Substitutions in a minibinder against a UVR domain-containing protein

The target is a UVR domain-containing protein from unclassified Candidatus Gracilibacteria.

Target sequence: MNDYLTRTIAHYVEEGELDSDQADEAEERLRSRDDLDDAIDNEDFDKAQKIIENVINQVTEETKKILKK

Starting binder: SREARRRLVRVLTGALAHFLQSRALARRRVAGGVSPAEGRAAVVATANRIASDLHRYLREERASPRNQRLVDRFLQWMRSKI

All structures and substitution effects here are computational predictions, not measurements.

For the mutant carrying R7F and Y57H, predicted association with the target is on par with the starting binder, which remains the parent. Binder Arg7 has no steady partner, whereas Phe7 rests against target Asn2. Binder position 57 trades a glancing contact with that asparagine for packing against target Met1. These extra contacts at the tip of the target chain seem to be worth little.

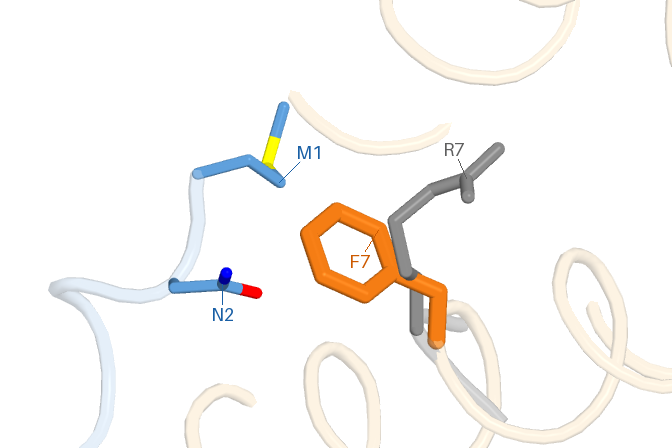
R7F beside target Met1 and Asn2, with the old side chain in gray, the new one in orange and target residues in blue. Dashes in these pictures mark polar contacts in a single prediction; the text goes by what most predictions agree on, which may be fewer bonds.

Flag on A15G with Q21N: a possible no-op for predicted affinity. Glycine gives up the contact between binder Ala15 and target Tyr4, while the shorter amide at 21 still lies against target Tyr12. In this parent, the alanine's methyl group appears dispensable.

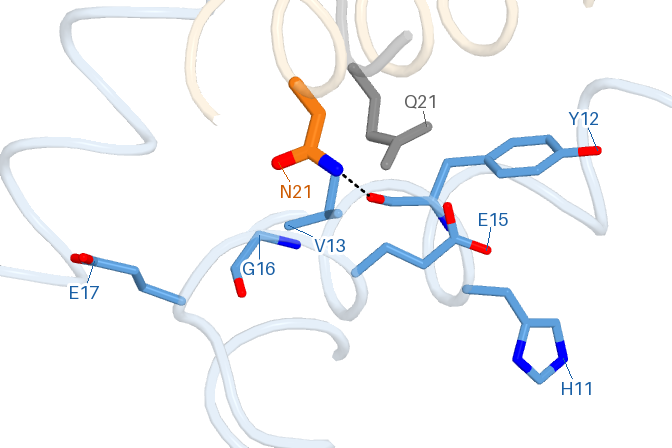
Q21N with target His11, Tyr12, Glu15 and Glu17.

Next come T13I and A17L, and the resulting mutant is predicted to bind more tightly than the parent. Binder Ile13 meets target Leu36 as threonine did, but without a polar hydroxyl. Binder Ala17 touches target Thr8 and Ile52, whereas the longer leucine reaches Thr8, Ile9 and Tyr12. Binder Val11 also picks up target Met1. Better filling of a hydrophobic surface is the likely reason, though the credit cannot be divided between the substitutions. Both are carried forward in the new parent.

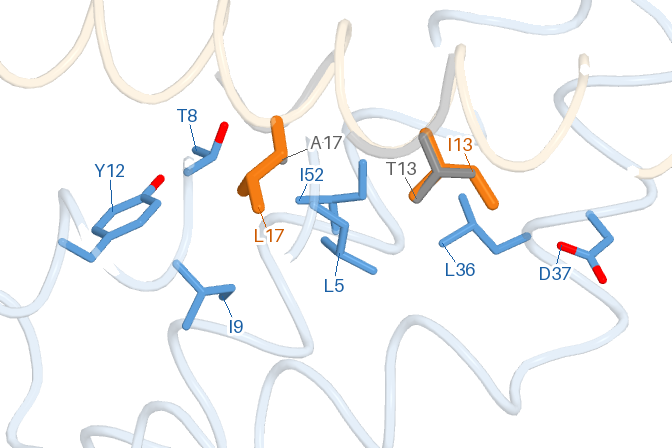
T13I and A17L among target Leu5, Thr8, Ile9, Tyr12, Leu36 and Ile52.

With Q21N and D53N, modelled association is level with the parent's, so neither is kept. Binder Asn21 stays on target Tyr12 and adds a hydrogen bond to target Glu15. Binder Asn53 loses the aspartate's hydrogen bond and packing with target Tyr4, but binder His18 takes up both roles, which may compensate.

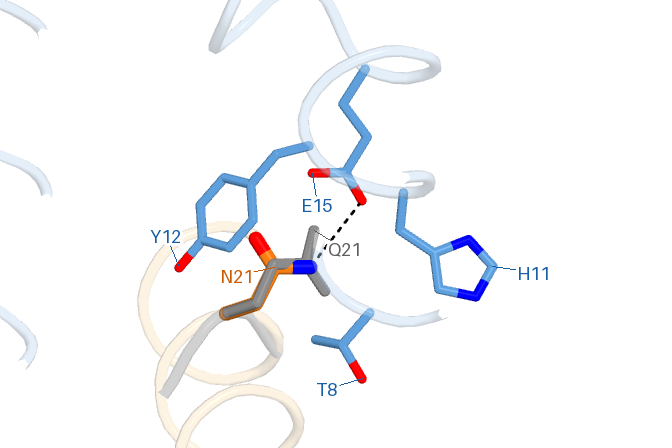
Q21N with target Thr8, His11, Tyr12 and Glu15.

The flag on R23Q with K81R is that computed affinity may be unchanged. Binder Arg23 only grazes target Gln49 and Glu53, so little is lost when glutamine drops those contacts. Arginine at 81 preserves the lysine's salt bridge to target Asp46, suggesting that either cation serves.

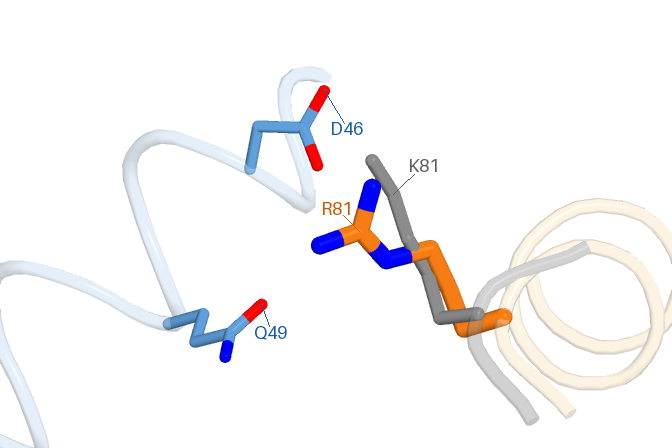
K81R near target Asp46 and Gln49.

The pair under evaluation is now A15I and L16V, and the mutant is expected to bind as tightly as the parent. Binder Ile15 keeps the alanine's contact with target Tyr4. Shortening binder Leu16 retains target Ile52 but releases Ala48. Nearby packing shifts too: binder Leu17 gains target Ile52 and Ile56, while binder Leu20 loses Ile52. The gains and losses plausibly cancel.

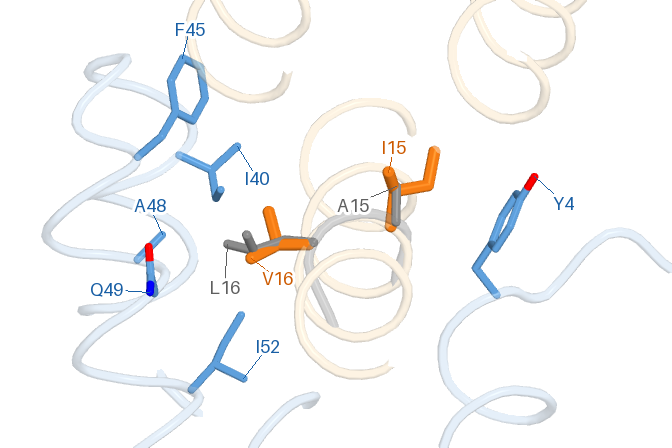
A15I and L16V with target Tyr4, Ile40, Phe45, Ala48 and Ile52.

For the binder carrying Q21M and S22A, predicted association is strongly favored over the parent. Binder Gln21 packs only against target Tyr12, while methionine also reaches target Glu17 and Leu18. Binder Ser22 has no steady contact, but Ala22 and binder His18 now form backbone hydrogen bonds with target Tyr12. Binder Leu17 exchanges that tyrosine for target Ile56, and binder Ile13 gains target Leu5. A flexible, nonpolar chain probably suits the tyrosine and leucine better than an amide does, and alanine may help by favoring the helix. This mutant becomes the parent.

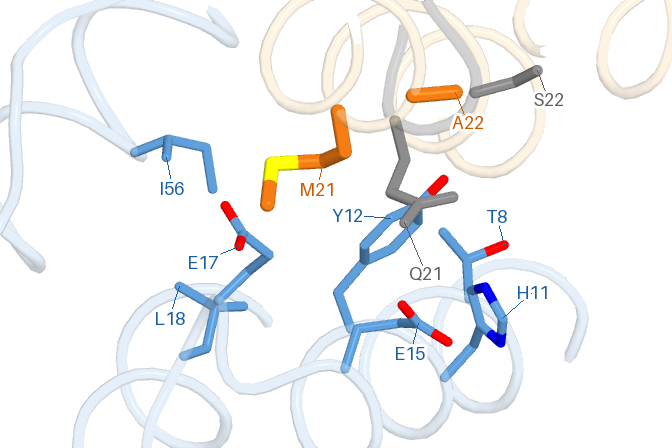
Q21M and S22A with target Tyr12, Glu17, Leu18 and Ile56.

Flag on L17A with L25E: a possible large loss of affinity in the prediction. Binder Leu17 packs against target Thr8, Ile9 and Ile56, whereas alanine merely brushes the surface, and binder Ile13 loses target Leu5. Position 25 makes only marginal contacts as either residue. The space left at 17 is the likelier cause, although a new carboxylate near target Glu15 and Glu17 could contribute. The parent stays.

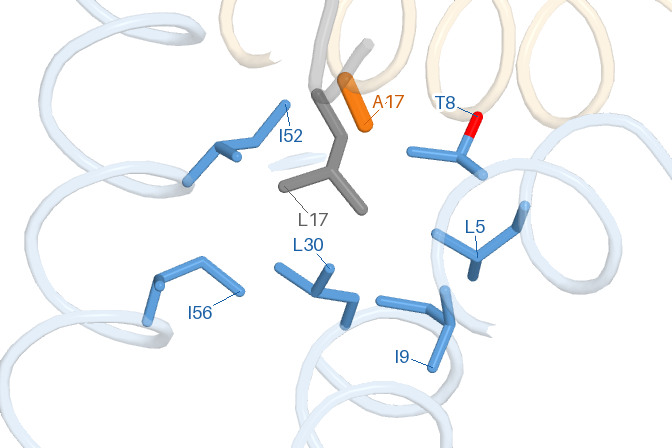
L17A among target Leu5, Thr8, Ile9, Ile52 and Ile56.

Here it is R5E and L25V being tested, and the mutant is modelled to bind about as tightly as the parent. Binder Glu5 gives up the arginine's salt bridge and backbone hydrogen bond to target Asp41. Binder Arg66 bridges to that aspartate instead, which may cushion the charge reversal. Binder Val25 settles against target Glu17, which leucine only grazed.

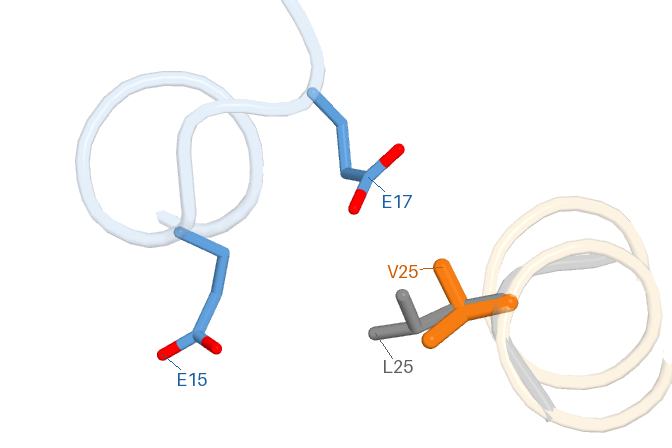
L25V beside target Glu15 and Glu17.

With R7H and M21V, computed association is strongly disfavored relative to the parent. Binder position 7 has no steady contact before or after, which points toward 21. Valine keeps target Tyr12 but falls short of Glu17 and Leu18, and binder Ala22 loses its backbone hydrogen bond to the tyrosine. A short, beta-branched side chain seems unable to span this site.

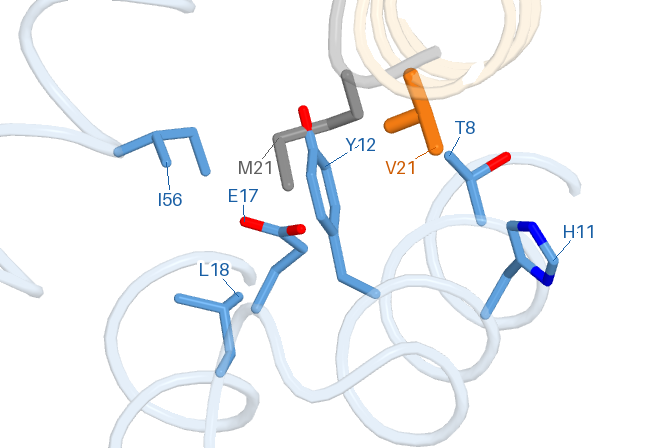
M21V with target Tyr12, Glu17, Leu18 and Ile56.

A15Y with H18W is flagged for a possible steep drop in predicted affinity. Binder Tyr15 adds a hydrogen bond to its packing with target Tyr4, but binder Asp53 loses its own bond to that residue. Binder Trp18 retains target Thr8 while giving up the histidine's packing and hydrogen bonds with target Tyr12. Either bulky ring could be upsetting the fit around these target tyrosines.

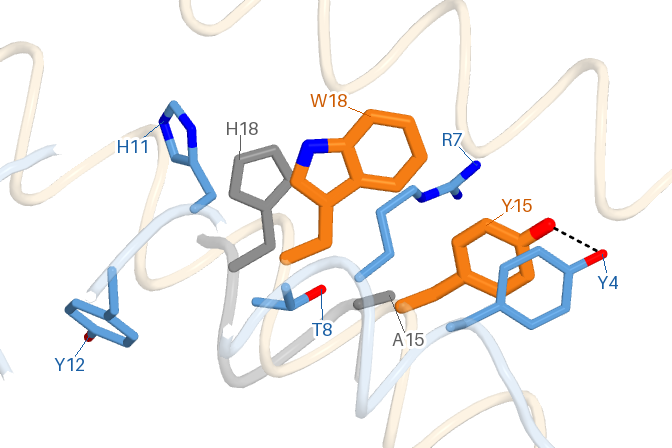
A15Y and H18W with target Tyr4, Thr8, His11 and Tyr12.

The next mutant has R5W and K81R, and it is predicted to hold the target as tightly as the parent does. Binder Trp5 replaces the salt bridge to target Asp41 with packing and still hydrogen-bonds to it, while binder Val9 loses touch with that residue. Binder Arg81 again maintains the bridge to target Asp46. Position 5 apparently does not require a positive charge.

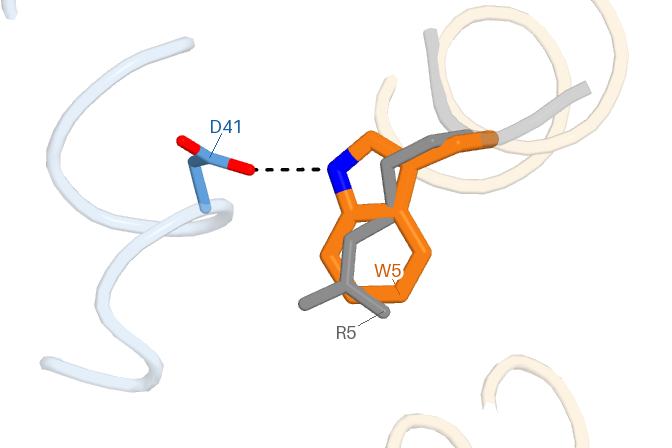
R5W beside target Asp41.

For the binder carrying I13D and Y57H, modelled association is comparable to the parent's. Binder Asp13 keeps target Leu36, loses target Leu5 and sits near the like charge of target Asp37. Binder His57 lies on target Met1 as tyrosine did. The contacts do not fully explain this tolerance, though binder Leu17 picking up target Leu5 may help.

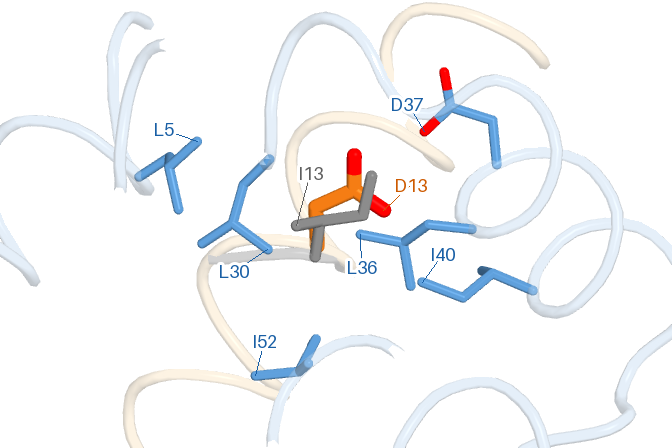
I13D among target Leu5, Leu36, Asp37 and Ile40.

Flag on M21I with K81L: a possible loss of computed affinity. Like valine, isoleucine at 21 holds target Tyr12 but misses Glu17 and Leu18, and the backbone hydrogen bond from binder Ala22 disappears. Binder Leu81 also forfeits the salt bridge to target Asp46 and only skims target Gln49, so both substitutions may carry a cost.

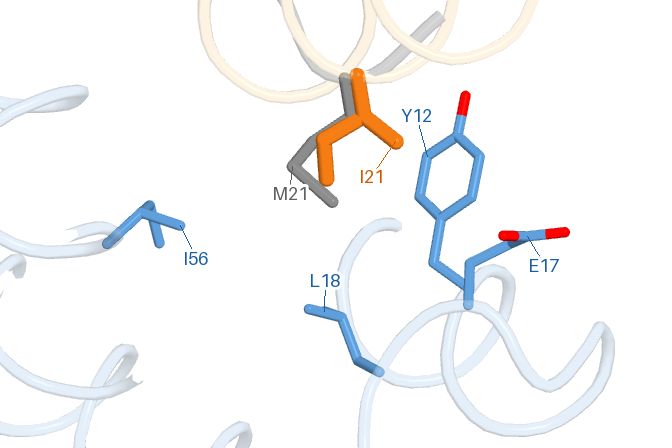
M21I with target Tyr12, Glu17, Leu18 and Ile56.

When A15Y and M21V are evaluated together, the mutant is predicted to be a much looser binder than the parent. Binder Tyr15 stays against target Tyr4, and binder Val21 again reaches only target Tyr12. Binder His18 loses its packing and side-chain hydrogen bond with Tyr12. A weakened hold around that tyrosine is a reasonable reading, but neither substitution is isolated.

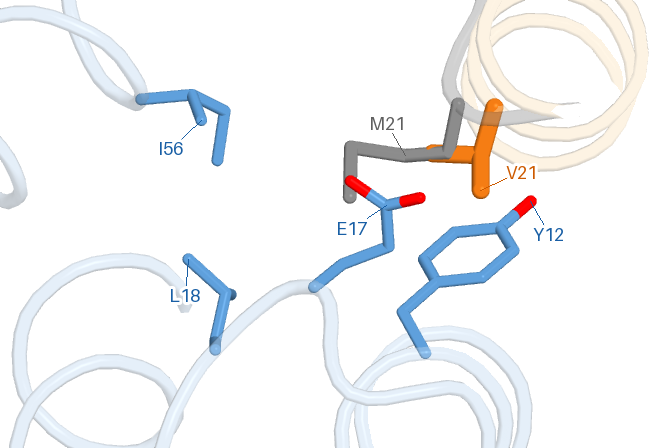
M21V beside target Tyr12, Glu17, Leu18 and Ile56.

With R7N and A15E, association is expected to be far less favorable than the parent's. Binder position 7 still has no steady partner. Binder Glu15 packs against target Tyr4 as alanine did, but binder His18 loses a hydrogen bond to target Tyr12, and binder Val11 and Ile13 lose target Met1 and Leu5, respectively. A carboxylate is costly to bury, so it may be displacing this stretch of helix.

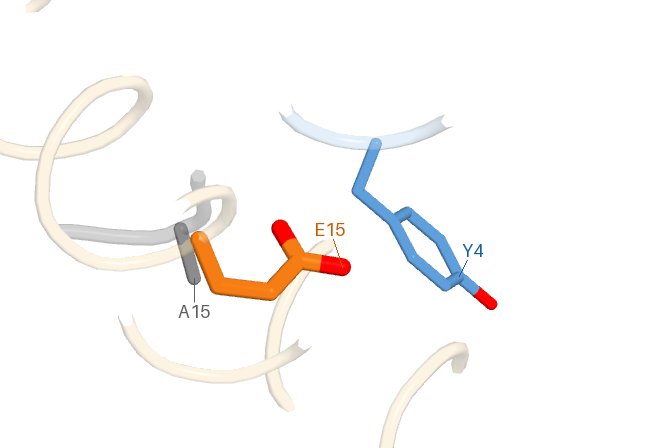
A15E beside target Tyr4.

The flag on R5L with M21L is a possible decline in modelled affinity. Binder Leu5 scarcely reaches target Asp41, and binder Arg66 takes over the salt bridge. Binder Leu21 keeps target Tyr12 and Leu18 but misses Glu17. Since other substitutions at 5 are tolerated, incomplete coverage at 21 is the more likely cause.

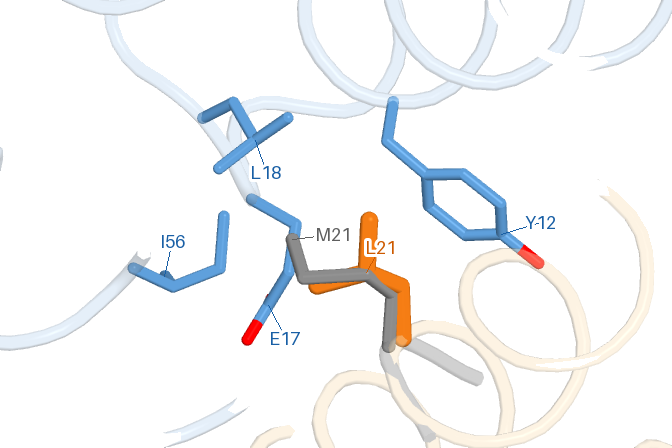
M21L with target Tyr12, Glu17, Leu18 and Ile56.

Evaluating E3R with A45R gives a mutant predicted to bind as tightly as the parent. Neither binder position has a steady target contact before or after, so the added positive charges are presumably too remote to engage the target's acidic residues.

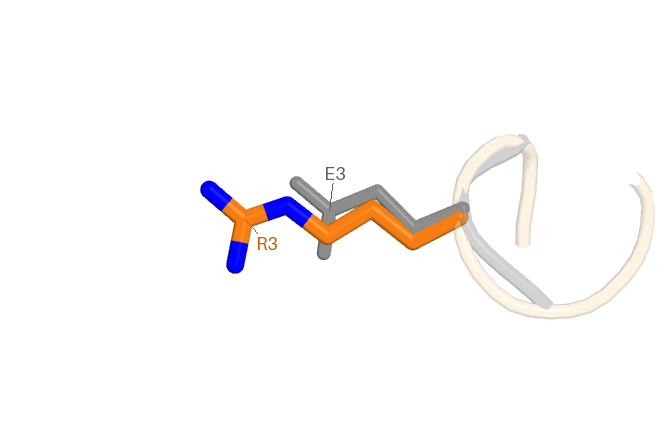
E3R, with no target residue close enough to be drawn.

For the binder carrying M21F and Y57F, predicted association is on par with the parent, which is retained. Binder Phe21 covers target Tyr12, Glu17 and Leu18 just as methionine does. Binder Ala22 loses its backbone hydrogen bond, while binder Leu25 gains packing with target Tyr12 and Glu17. Binder Phe57 keeps target Met1 without the hydroxyl. Reach at 21 seems to matter more than methionine's sulfur.

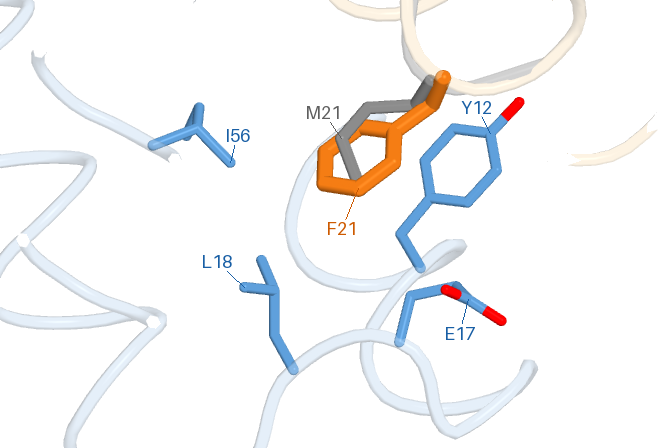
M21F with target Tyr12, Glu17, Leu18 and Ile56.

The best design overall carries T13I, A17L, Q21M and S22A. It is predicted to bind far better than the starting binder, with a confidently modelled interface.

Final sequence: SREARRRLVRVLIGALLHFLMARALARRRVAGGVSPAEGRAAVVATANRIASDLHRYLREERASPRNQRLVDRFLQWMRSKI

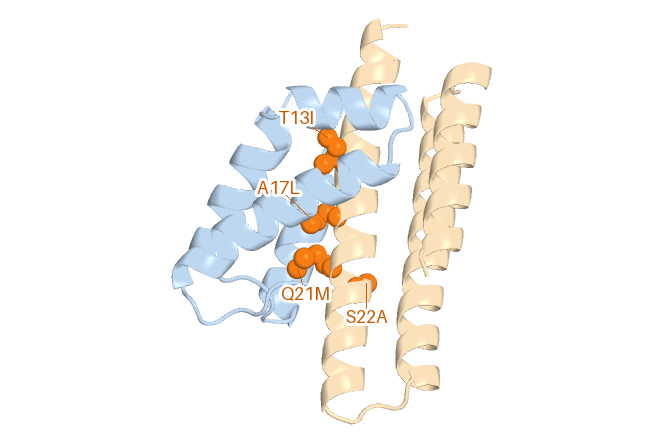
The final complex, with the target in pale blue, the binder in pale orange and the side chains that differ from the start as orange spheres.

The predictions favor a binder whose first helix fits closely around target Tyr12 and the neighboring hydrophobic surface. Binder position 21 does best with a long nonpolar side chain, methionine or phenylalanine, that spans target Tyr12, Glu17 and Leu18. Leucine is favored at 17, against target Thr8, Ile9 and Ile56. Binder His18 and Ala22 supply hydrogen bonds to target Tyr12. Because the substitutions come in pairs, these individual roles are inferences.

The modelled interface also rests on binder Val9 and Leu12 against target Ile40, binder Leu16 and Leu20 against target Ile52, and binder Leu70, Phe74 and Trp77 around target Phe45, though most of these are never varied. Binder positions 5, 13 and 57 accept quite different side chains, and either lysine or arginine at 81 pairs with target Asp46.

The predictions argue against valine, isoleucine or leucine at binder position 21, alanine at 17 and tryptophan at 18. At 15, alanine is the safe choice: glycine and isoleucine are tolerated in earlier parents, but every mutant with tyrosine or glutamate there is predicted to bind much more weakly.